The target is a RelE/ParE family toxin from a type II toxin-antitoxin system of Rhodobacterales, with this sequence: MTYRIRFHPLVADDLDWIAGWISDYAGASSAAVKINEIEQTIRSLALTPHKGSMRDEIAPGLRAIPAGRKGVVVFAVDDDVREVLIYAVSYGGADWVRRSRARS

The binder is a nanobody (VHH), and its starting sequence is: EVQLVESGGGVVQPGGSLRLSCAASGFTVSDRYMSWVRQAPGKGPEWVSWISAFSRRTFYADSVKGRFTISRDNSKNTLYLQMNSLRPEDTALYYCATDFLPGGQFRSSSQGTLVTVSS

The two are predicted to dock like this:
Amino acid sequence: MTYRIRFHPLVADDLDWIAGWISDYAGASSAAVKINEIEQTIRSLALTPHKGSMRDEIAPGLRAIPAGRKGVVVFAVDDDVREVLIYAVSYGGADWVRRSRARS
Amino acid sequence: EVQLVESGGGVVQPGGSLRLSCAASGFTVSDRYMSWVRQAPGKGPEWVSWISAFSRRTFYADSVKGRFTISRDNSKNTLYLQMNSLRPEDTALYYCATDFLPGGQFRSSSQGTLVTVSS
């Protein structure tokens, strides 16, 4: 049974910022590989939505899952409508907690 | 069934242009991370361009940056590669590909279309 993936409006900005930052430090090919890794992690939630660590301290019902070595995907699962809402995507750790609180 | 069928290859002089098309069925191209790959005779595959699904970003290998443009047309469910200022070293078999999620879905790629750049 497949869940529908939905995005908080600011997640595209998260991904664009991550792509730009990696491009500046490691080049366009490295950015493409890391963005693909993050997007594949997001897509996996359609099939396996209940994985990851519960992060209720940020907001009730939030979950987080690593995307590769430095990426984090923050999401919530609504089983009643079989949807996953992607709240934030981060790379390098520190900003995703603040970002997720602002969006919850 | 996921299927990718490409077209638009051919012979062109250096400095010329070609537009490759990759028609998809069984999925929507705008929902997937898509790429163009080329393989020159006697060489391994080289990823030359990528288009992300969610960020709408495009990426290019240094060897083609500024000359090639990846795009897609959702109404035709088709991925494109516009190749300008072609050089003899761009001669290769070009194919499109997508990655699928783990858990029983397949990586899919097209068979390839030959691009030959020669004077």
């Amino acid at each position: 049974m497949t869940y529908r993936i939905r995005f908080h409006p600011l997640v595209a900005d998260d991904l664009d910022w991550i792509a730009g930052w990696i491009s500046d430090y490691a080049g366009a090919s490295s950015a493409a590989v890391k963005i693909n890794e993050i997007e594949q992690t997001i897509r996996s939630l359609a099939l396996t939505p209940h994985k990851g660590s519960m992060r209720d301290e940020i907001a009730p019902g939030l979950r987080a899952i690593p995307a590769g070595r430095k990426g984090v995907v923050v999401f919530a699962v609504d089983d009643d409508v079989r949807e996953v809402l992607i709240y934030a995507v981060s790379y390098g750790g520190a900003d995703w907690v603040r970002r997720s609180r602002a969006r919850s | 069934e996921v299927q990718l069928v490409e077209s638009g290859g051919g012979v062109v002089q250096p400095g010329g242009s070609l537009r490759l098309s990759c028609a998809a069925s069984g999925f929507t191209v705008s929902d997937r991370y898509m790429s163009w790959v080329r393989q020159a005779p006697g060489k391994g595959p080289e990823w030359v361009s990528w288009i992300s699904a969610f960020s709408r970003r495009t990426f290019y290998a240094d060897s083609v940056k500024g000359r090639f443009t990846i795009s897609r047309d959702n109404s035709k469910n088709t991925l494109y590669l516009q190749m300008n200022s072609l050089r003899p070293e761009d001669t290769a078999l070009y194919y499109c590909a997508t990655d699928f999620l783990p858990g029983g879905q397949f990586r899919s790629s097209s068979q390839g279309t030959l691009v030959t750049v020669s004077s």

The site is largely helical. One stretch of the target runs from Ala12 through Leu15, Asp16, Ala19 and Gly20 to Ser23. Another begins with the small residues Ala28, Ser29, Ala31 and Ala32, then continues through Ile35, Asn36, Glu39, Gln40 and Ile42 to Arg43. A strand contributes Phe7. Residues are numbered sequentially along each chain, without an antibody numbering scheme.

All structures and binding outcomes here are computed rather than measured. Each step mutates the best design so far, called the baseline, and is judged against it. The first baseline is the starting nanobody, which cannot be placed on the target with confidence.

The first step is F59Y, and its predicted consequence is weaker binding. Binder position 59 lies on the strand that follows CDR2, the second of the three recognition loops. The mutation keeps the aromatic ring and adds a hydroxyl, a group that is costly to bury without a hydrogen-bond partner. Neither version has a reliable placement, so there is no telling whether that cost applies here. Phe59 stays.

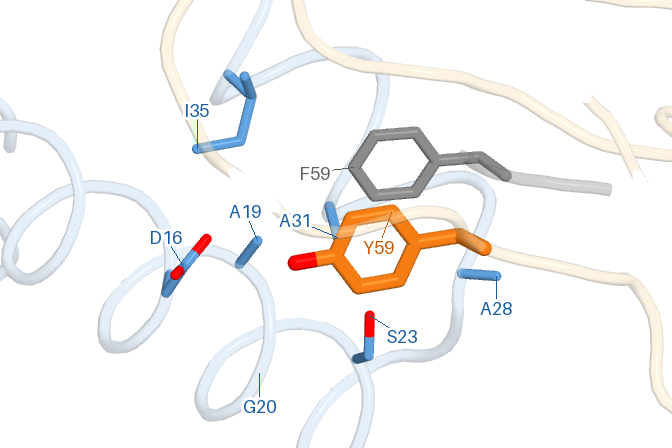
F59Y is shown with target residues including Ala19, Ala31 and Ile35; in the close-ups the old side chain is gray, the new one orange and the target's residues blue. In every panel, a dashed line is a polar contact in that particular model; the description keeps to bonds found in a majority of the models.

Next, the S55K/R57W variant is predicted to be a worse binder of this target than the baseline. Within CDR2, a small serine becomes a long, positively charged lysine, while an arginine gives way to a bulky indole. The binding geometry is uncertain before and after, and the effects of the two mutations cannot be separated. Both are dropped.

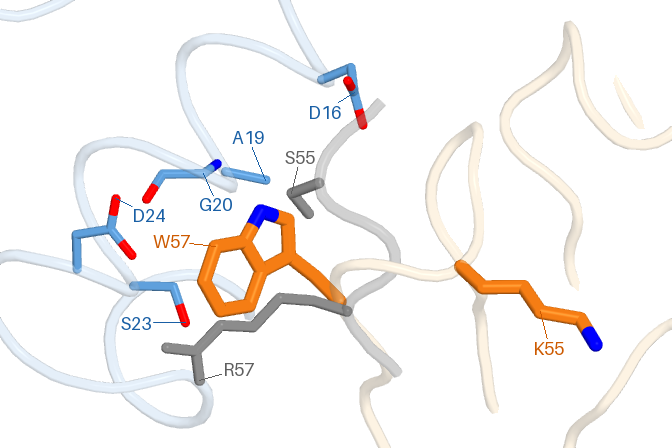
S55K/R57W is shown with target Asp16, Ala19, Gly20, Ser23 and Asp24, with the old binder laid onto the new pose.

Under S55V/L101W, the computed affinity moves downward. Valine replaces a hydroxyl-bearing residue in CDR2, and tryptophan enlarges a hydrophobic one in CDR3. Added nonpolar surface generally pays only when it meets a complementary patch, and no convincing complex emerges to show such a match. The baseline keeps Ser55 and Leu101.

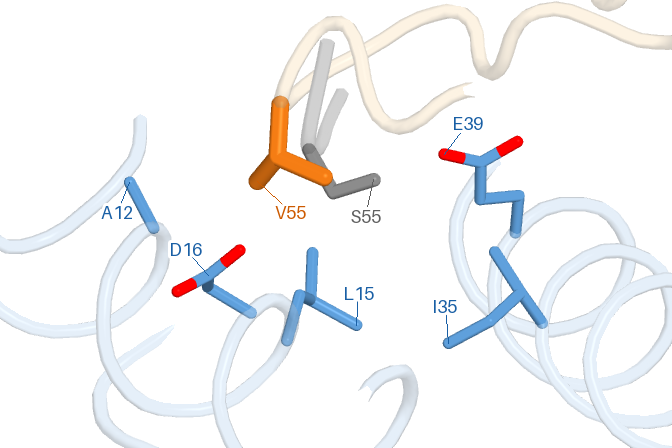
S55V is shown with target Ala12, Leu15, Asp16, Ile35 and Glu39.

With S55D installed, the nanobody is expected to be an inferior binder. This step changes position 55 alone, putting a negative charge on a short side chain. The site has acidic residues of its own in target Asp16 and Glu39, so repulsion is conceivable, but without a dependable pose this is conjecture. Serine is retained.

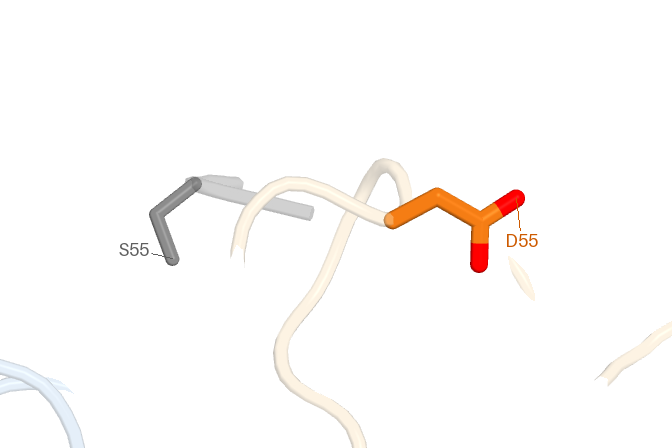
S55D is shown with the old binder laid onto the new pose and no target residue close enough to draw.

The pair D31P/R57M is flagged as probably looser in predicted binding than the baseline. Proline restricts the backbone of CDR1 and removes an amide hydrogen, while methionine keeps much of the reach of the CDR2 arginine without its charge. The nanobody's position on the target remains unresolved, leaving the decline unexplained. Neither mutation is carried forward.

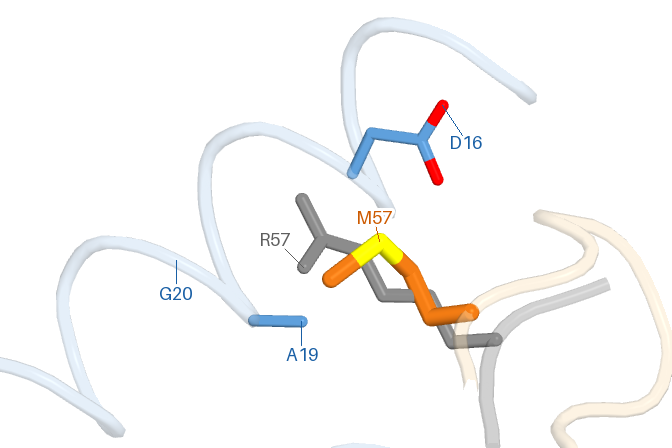
R57M is shown with target Asp16, Ala19 and Gly20.

Were the binder to take on A53R/F54A, the modelled result would be a loss of binding. These mutations redistribute bulk in CDR2, adding a long charged side chain at one position and removing an aromatic ring from the next. Either could be responsible, and there are no trustworthy contacts to decide between them. Ala53 and Phe54 remain.

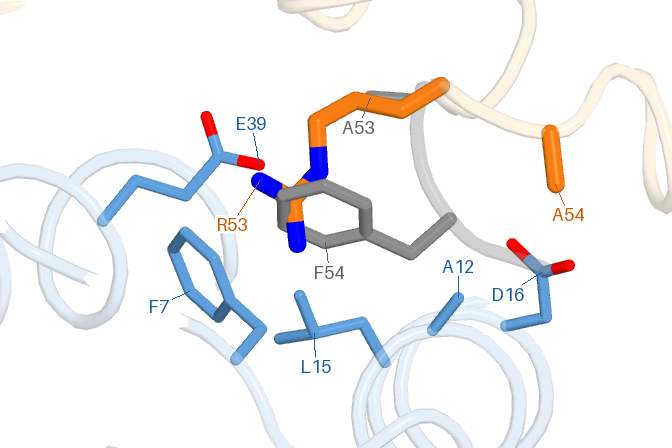
A53R/F54A is shown with target Phe7, Ala12, Leu15, Asp16 and Glu39, with the old binder superimposed on the new pose.

The computed consequence of R57Y/P102A is weakened binding. Tyrosine puts a neutral ring in place of the flexible arginine in CDR2, and alanine lifts the constraint that proline imposes on CDR3. A freer loop can cost more to order on binding, although the poorly defined complex offers no evidence on that point. The baseline is unchanged.

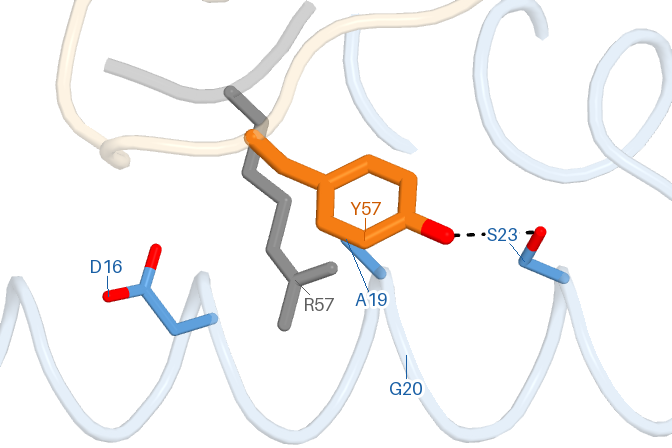
R57Y is shown with target Asp16, Ala19, Gly20 and Ser23.

Toward this target, the R57K variant is modelled as a worse binder than the baseline. Lysine preserves the positive charge but exchanges the flat guanidinium group for a compact amine. Because the mutation is made alone, it suggests that arginine's shape or hydrogen bonding matters beyond its charge, though neither design docks clearly enough to identify a partner. Arg57 is kept.

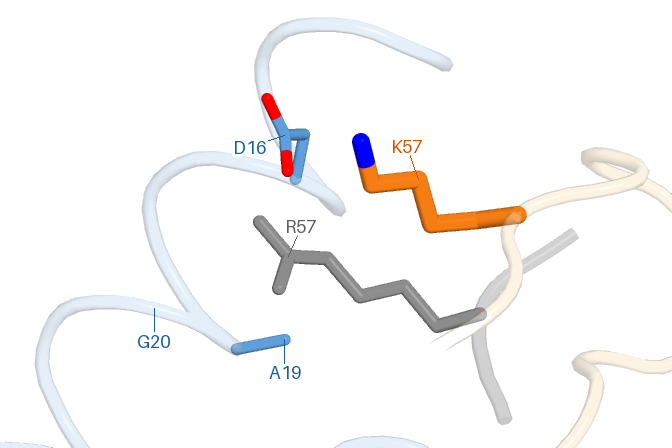
R57K is shown with target Asp16, Ala19 and Gly20.

Under R32Y/Y33F, the predicted affinity moves sharply upward. Where the starting design has no settled placement, this one has a defined interface involving both mutated CDR1 residues. Binder Tyr32 lies against target Arg43, and binder Phe33 rests on target Ala32, Ile35 and Asn36.

Each mutation has a plausible rationale. An arginine at binder position 32 would bring its positive charge near target Arg43, whereas tyrosine offers a neutral ring, a common partner for arginine. At position 33, losing the hydroxyl may let the ring sit on a mostly nonpolar patch without burying a polar group. The mutations arrive together, so the credit belongs to the pair, and R32Y/Y33F becomes the baseline.

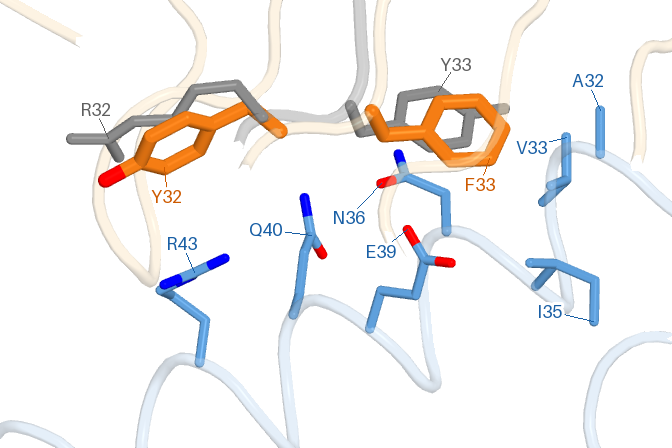
R32Y/Y33F is shown with target residues including Ala32, Ile35, Asn36 and Arg43.

With F33I in place, the nanobody is predicted to be a far inferior binder. The baseline's phenylalanine covers target Ala32, Ile35 and Asn36, but with isoleucine the complex can no longer be modelled confidently. Both side chains are hydrophobic, so that property alone appears insufficient. A broad, flat ring probably spans this helical surface in a way that a shorter, branched side chain cannot. Phe33 stays.

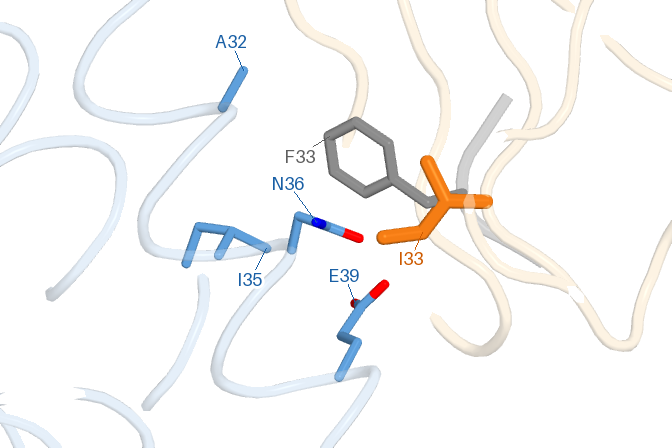
F33I is shown with target Ala32, Ile35, Asn36 and Glu39.

For D99S, the prediction flags much looser binding than the baseline's. Locally, little seems to change: aspartate and serine at this CDR3 position both only graze target Asn36 and Gln40. Elsewhere, however, binder Arg57 loses its hydrogen bond to the backbone of target Asp16. Asp99 may help set the shape of its loop or the seating of the whole nanobody, but its direct contacts do not explain so large an effect. The mutation is discarded.

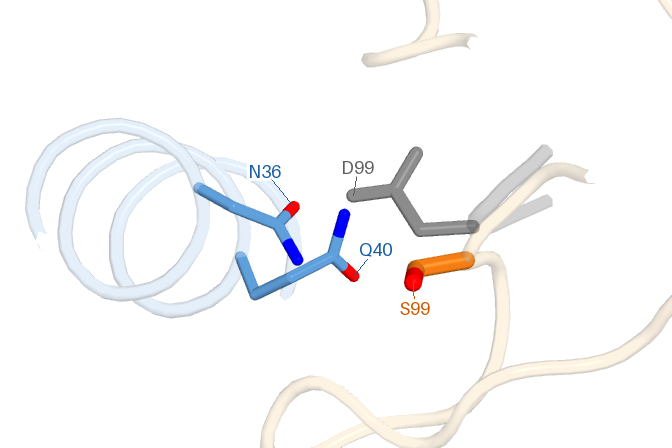
D99S is shown with target Asn36 and Gln40.

Were the baseline to take on Y32R/R56K, the expected result would be a large loss of binding. The restored binder Arg32 still touches target Arg43, but it brings like charges together where tyrosine supplies a neutral surface. In CDR2, the baseline's Arg56 forms salt bridges with target Asp13 and Asp16, and it also lies against Asp16 and hydrogen-bonds to it through its own backbone. Lys56 keeps no consistent contact with the target despite carrying the same charge.

Repulsion in one loop and lost attraction in the other could both contribute, in shares that this step cannot establish. Tyr32 and Arg56 are retained.

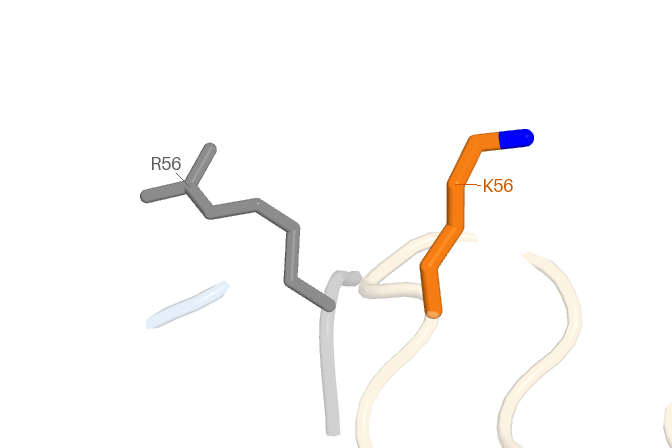
R56K is shown with the old binder laid onto the new pose and no target residue near enough to draw.

F33Y/R57Y has the computed consequence of greatly weakened binding. In the baseline, binder Phe33 sits on target Ala32, Ile35 and Asn36, while binder Arg57 lies along target Ala19 and donates a hydrogen bond to the backbone of Asp16. The double mutant has no well-defined placement. This fits the idea that a hydroxyl is unwelcome at position 33, but the loss of Arg57 could equally account for it, since every replacement of that residue has accompanied a poorer prediction. Neither tyrosine is adopted.

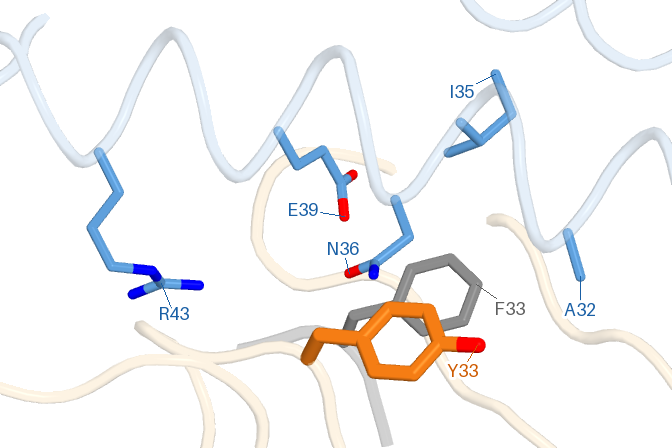
F33Y is shown with target Ala32, Ile35, Asn36, Glu39 and Arg43.

The W50S variant is predicted to be a better binder of the target than the baseline. Binder Trp50, on the strand leading into CDR2, presses against target Ser29 and Ala32, whereas serine makes only glancing contact with Ala32. With the indole gone, the binder's nearby framework residue Trp47 comes into contact with target Ala28, Ser29 and Ala32, and binder Phe59 gives up its contact with Ala28.

A reasonable inference is that Trp50 holds this part of the helix away from the framework, and that a smaller residue lets it settle against Trp47. A side chain can touch the target and still obstruct a better arrangement. W50S joins R32Y/Y33F in the baseline.

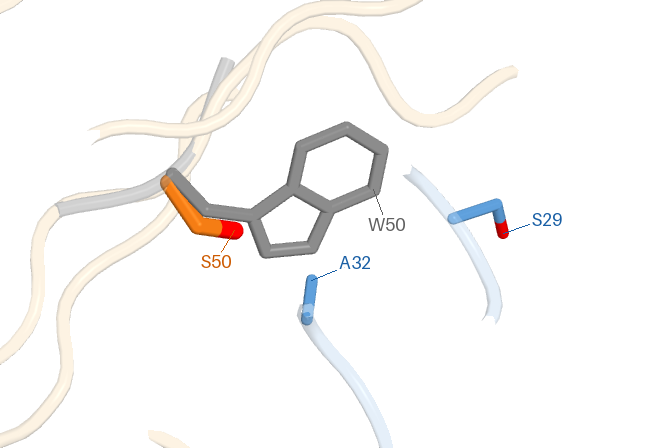
W50S is shown with target Ser29 and Ala32.

Under S52Y, the modelled affinity falls steeply. Binder Ser52, in CDR2, forms a hydrogen bond with target Glu39, and the tyrosine variant lacks a reliable binding geometry altogether. Tyrosine also has a hydroxyl, but carries it at the far end of a large ring. It probably cannot reproduce serine's short reach and may crowd the helix. Ser52 is kept.

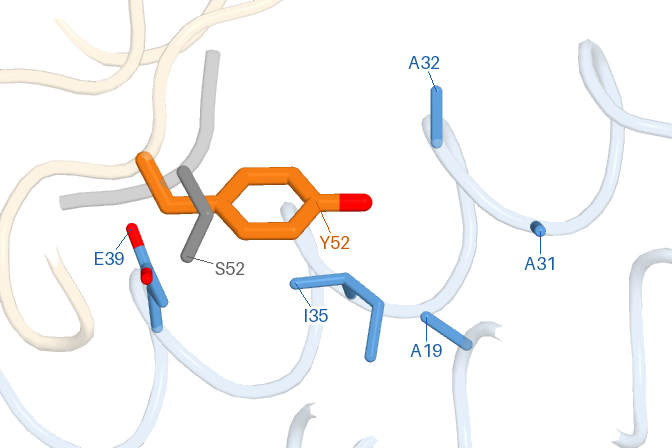
S52Y is shown with target Ala19, Ala31, Ala32, Ile35 and Glu39.

With D31E installed, the nanobody is expected to be a roughly equivalent binder. Both versions of this CDR1 residue hydrogen-bond to target Arg43 through their backbone. Lengthening the side chain by a methylene group preserves that bond and the negative charge, which probably explains why so little changes. With no clear gain, the baseline keeps Asp31.

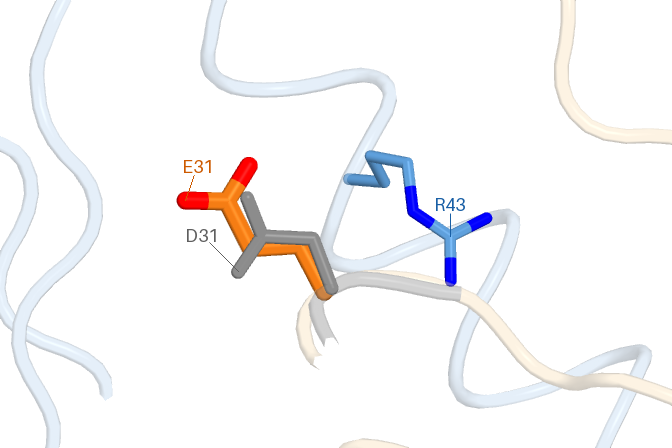
D31E is shown with target Arg43.

The best design overall carries R32Y/Y33F/W50S. It has a confidently modelled interface and is predicted to bind far better than the starting nanobody. Its sequence is: EVQLVESGGGVVQPGGSLRLSCAASGFTVSDYFMSWVRQAPGKGPEWVSSISAFSRRTFYADSVKGRFTISRDNSKNTLYLQMNSLRPEDTALYYCATDFLPGGQFRSSSQGTLVTVSS

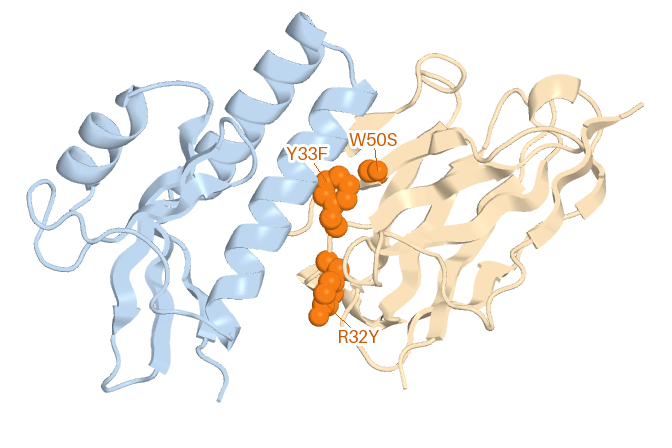
The whole final complex is shown with the target in pale blue, the binder in pale orange and the side chains that differ from the start as orange spheres.

Against this target, the predictions favor aromatic side chains laid over the helical surface. Binder Phe33 covers target Ala32, Ile35 and Asn36, and binder Tyr32 meets target Arg43. Binder Trp47 lies over target Ala28, Ser29 and Ala32, an arrangement that appears when position 50 is reduced to serine. Binder Phe54 contacts target Phe7, Glu39 and Ile42, while binder Phe59 spans target Ala19, Ala31, Ala32 and Ile35.

Around these rings, the favored design uses short polar side chains and its own backbone. Target Glu39 forms hydrogen bonds with binder Ser52 and the backbone of Ala53 and Phe54. Binder Ser55 bonds to target Asp16 and rests against Leu15, and the backbone of binder Asp31 holds target Arg43. Binder Asp99, marginal in the earlier complex, now bonds to target Asn36 and, through its backbone, to Gln40. The binder's CDR2 arginines are less easily interpreted: Arg57 lies against target Ala19, but its earlier hydrogen bond and the salt bridges of Arg56 are not among the final contacts.

The predictions disfavor isoleucine at binder position 33, a large ring at 52, serine at 99 and tyrosine at 59. Every variant that replaces Ser55 or Arg57 also fares worse, though mostly in poorly defined complexes, and a positive charge at 32 is suspect on the evidence of paired mutations. What they favor is a neutral aromatic residue at 32, phenylalanine at 33, a small residue at 50 that leaves room for Trp47, and compact hydrogen-bonding side chains at 52, 55 and 99.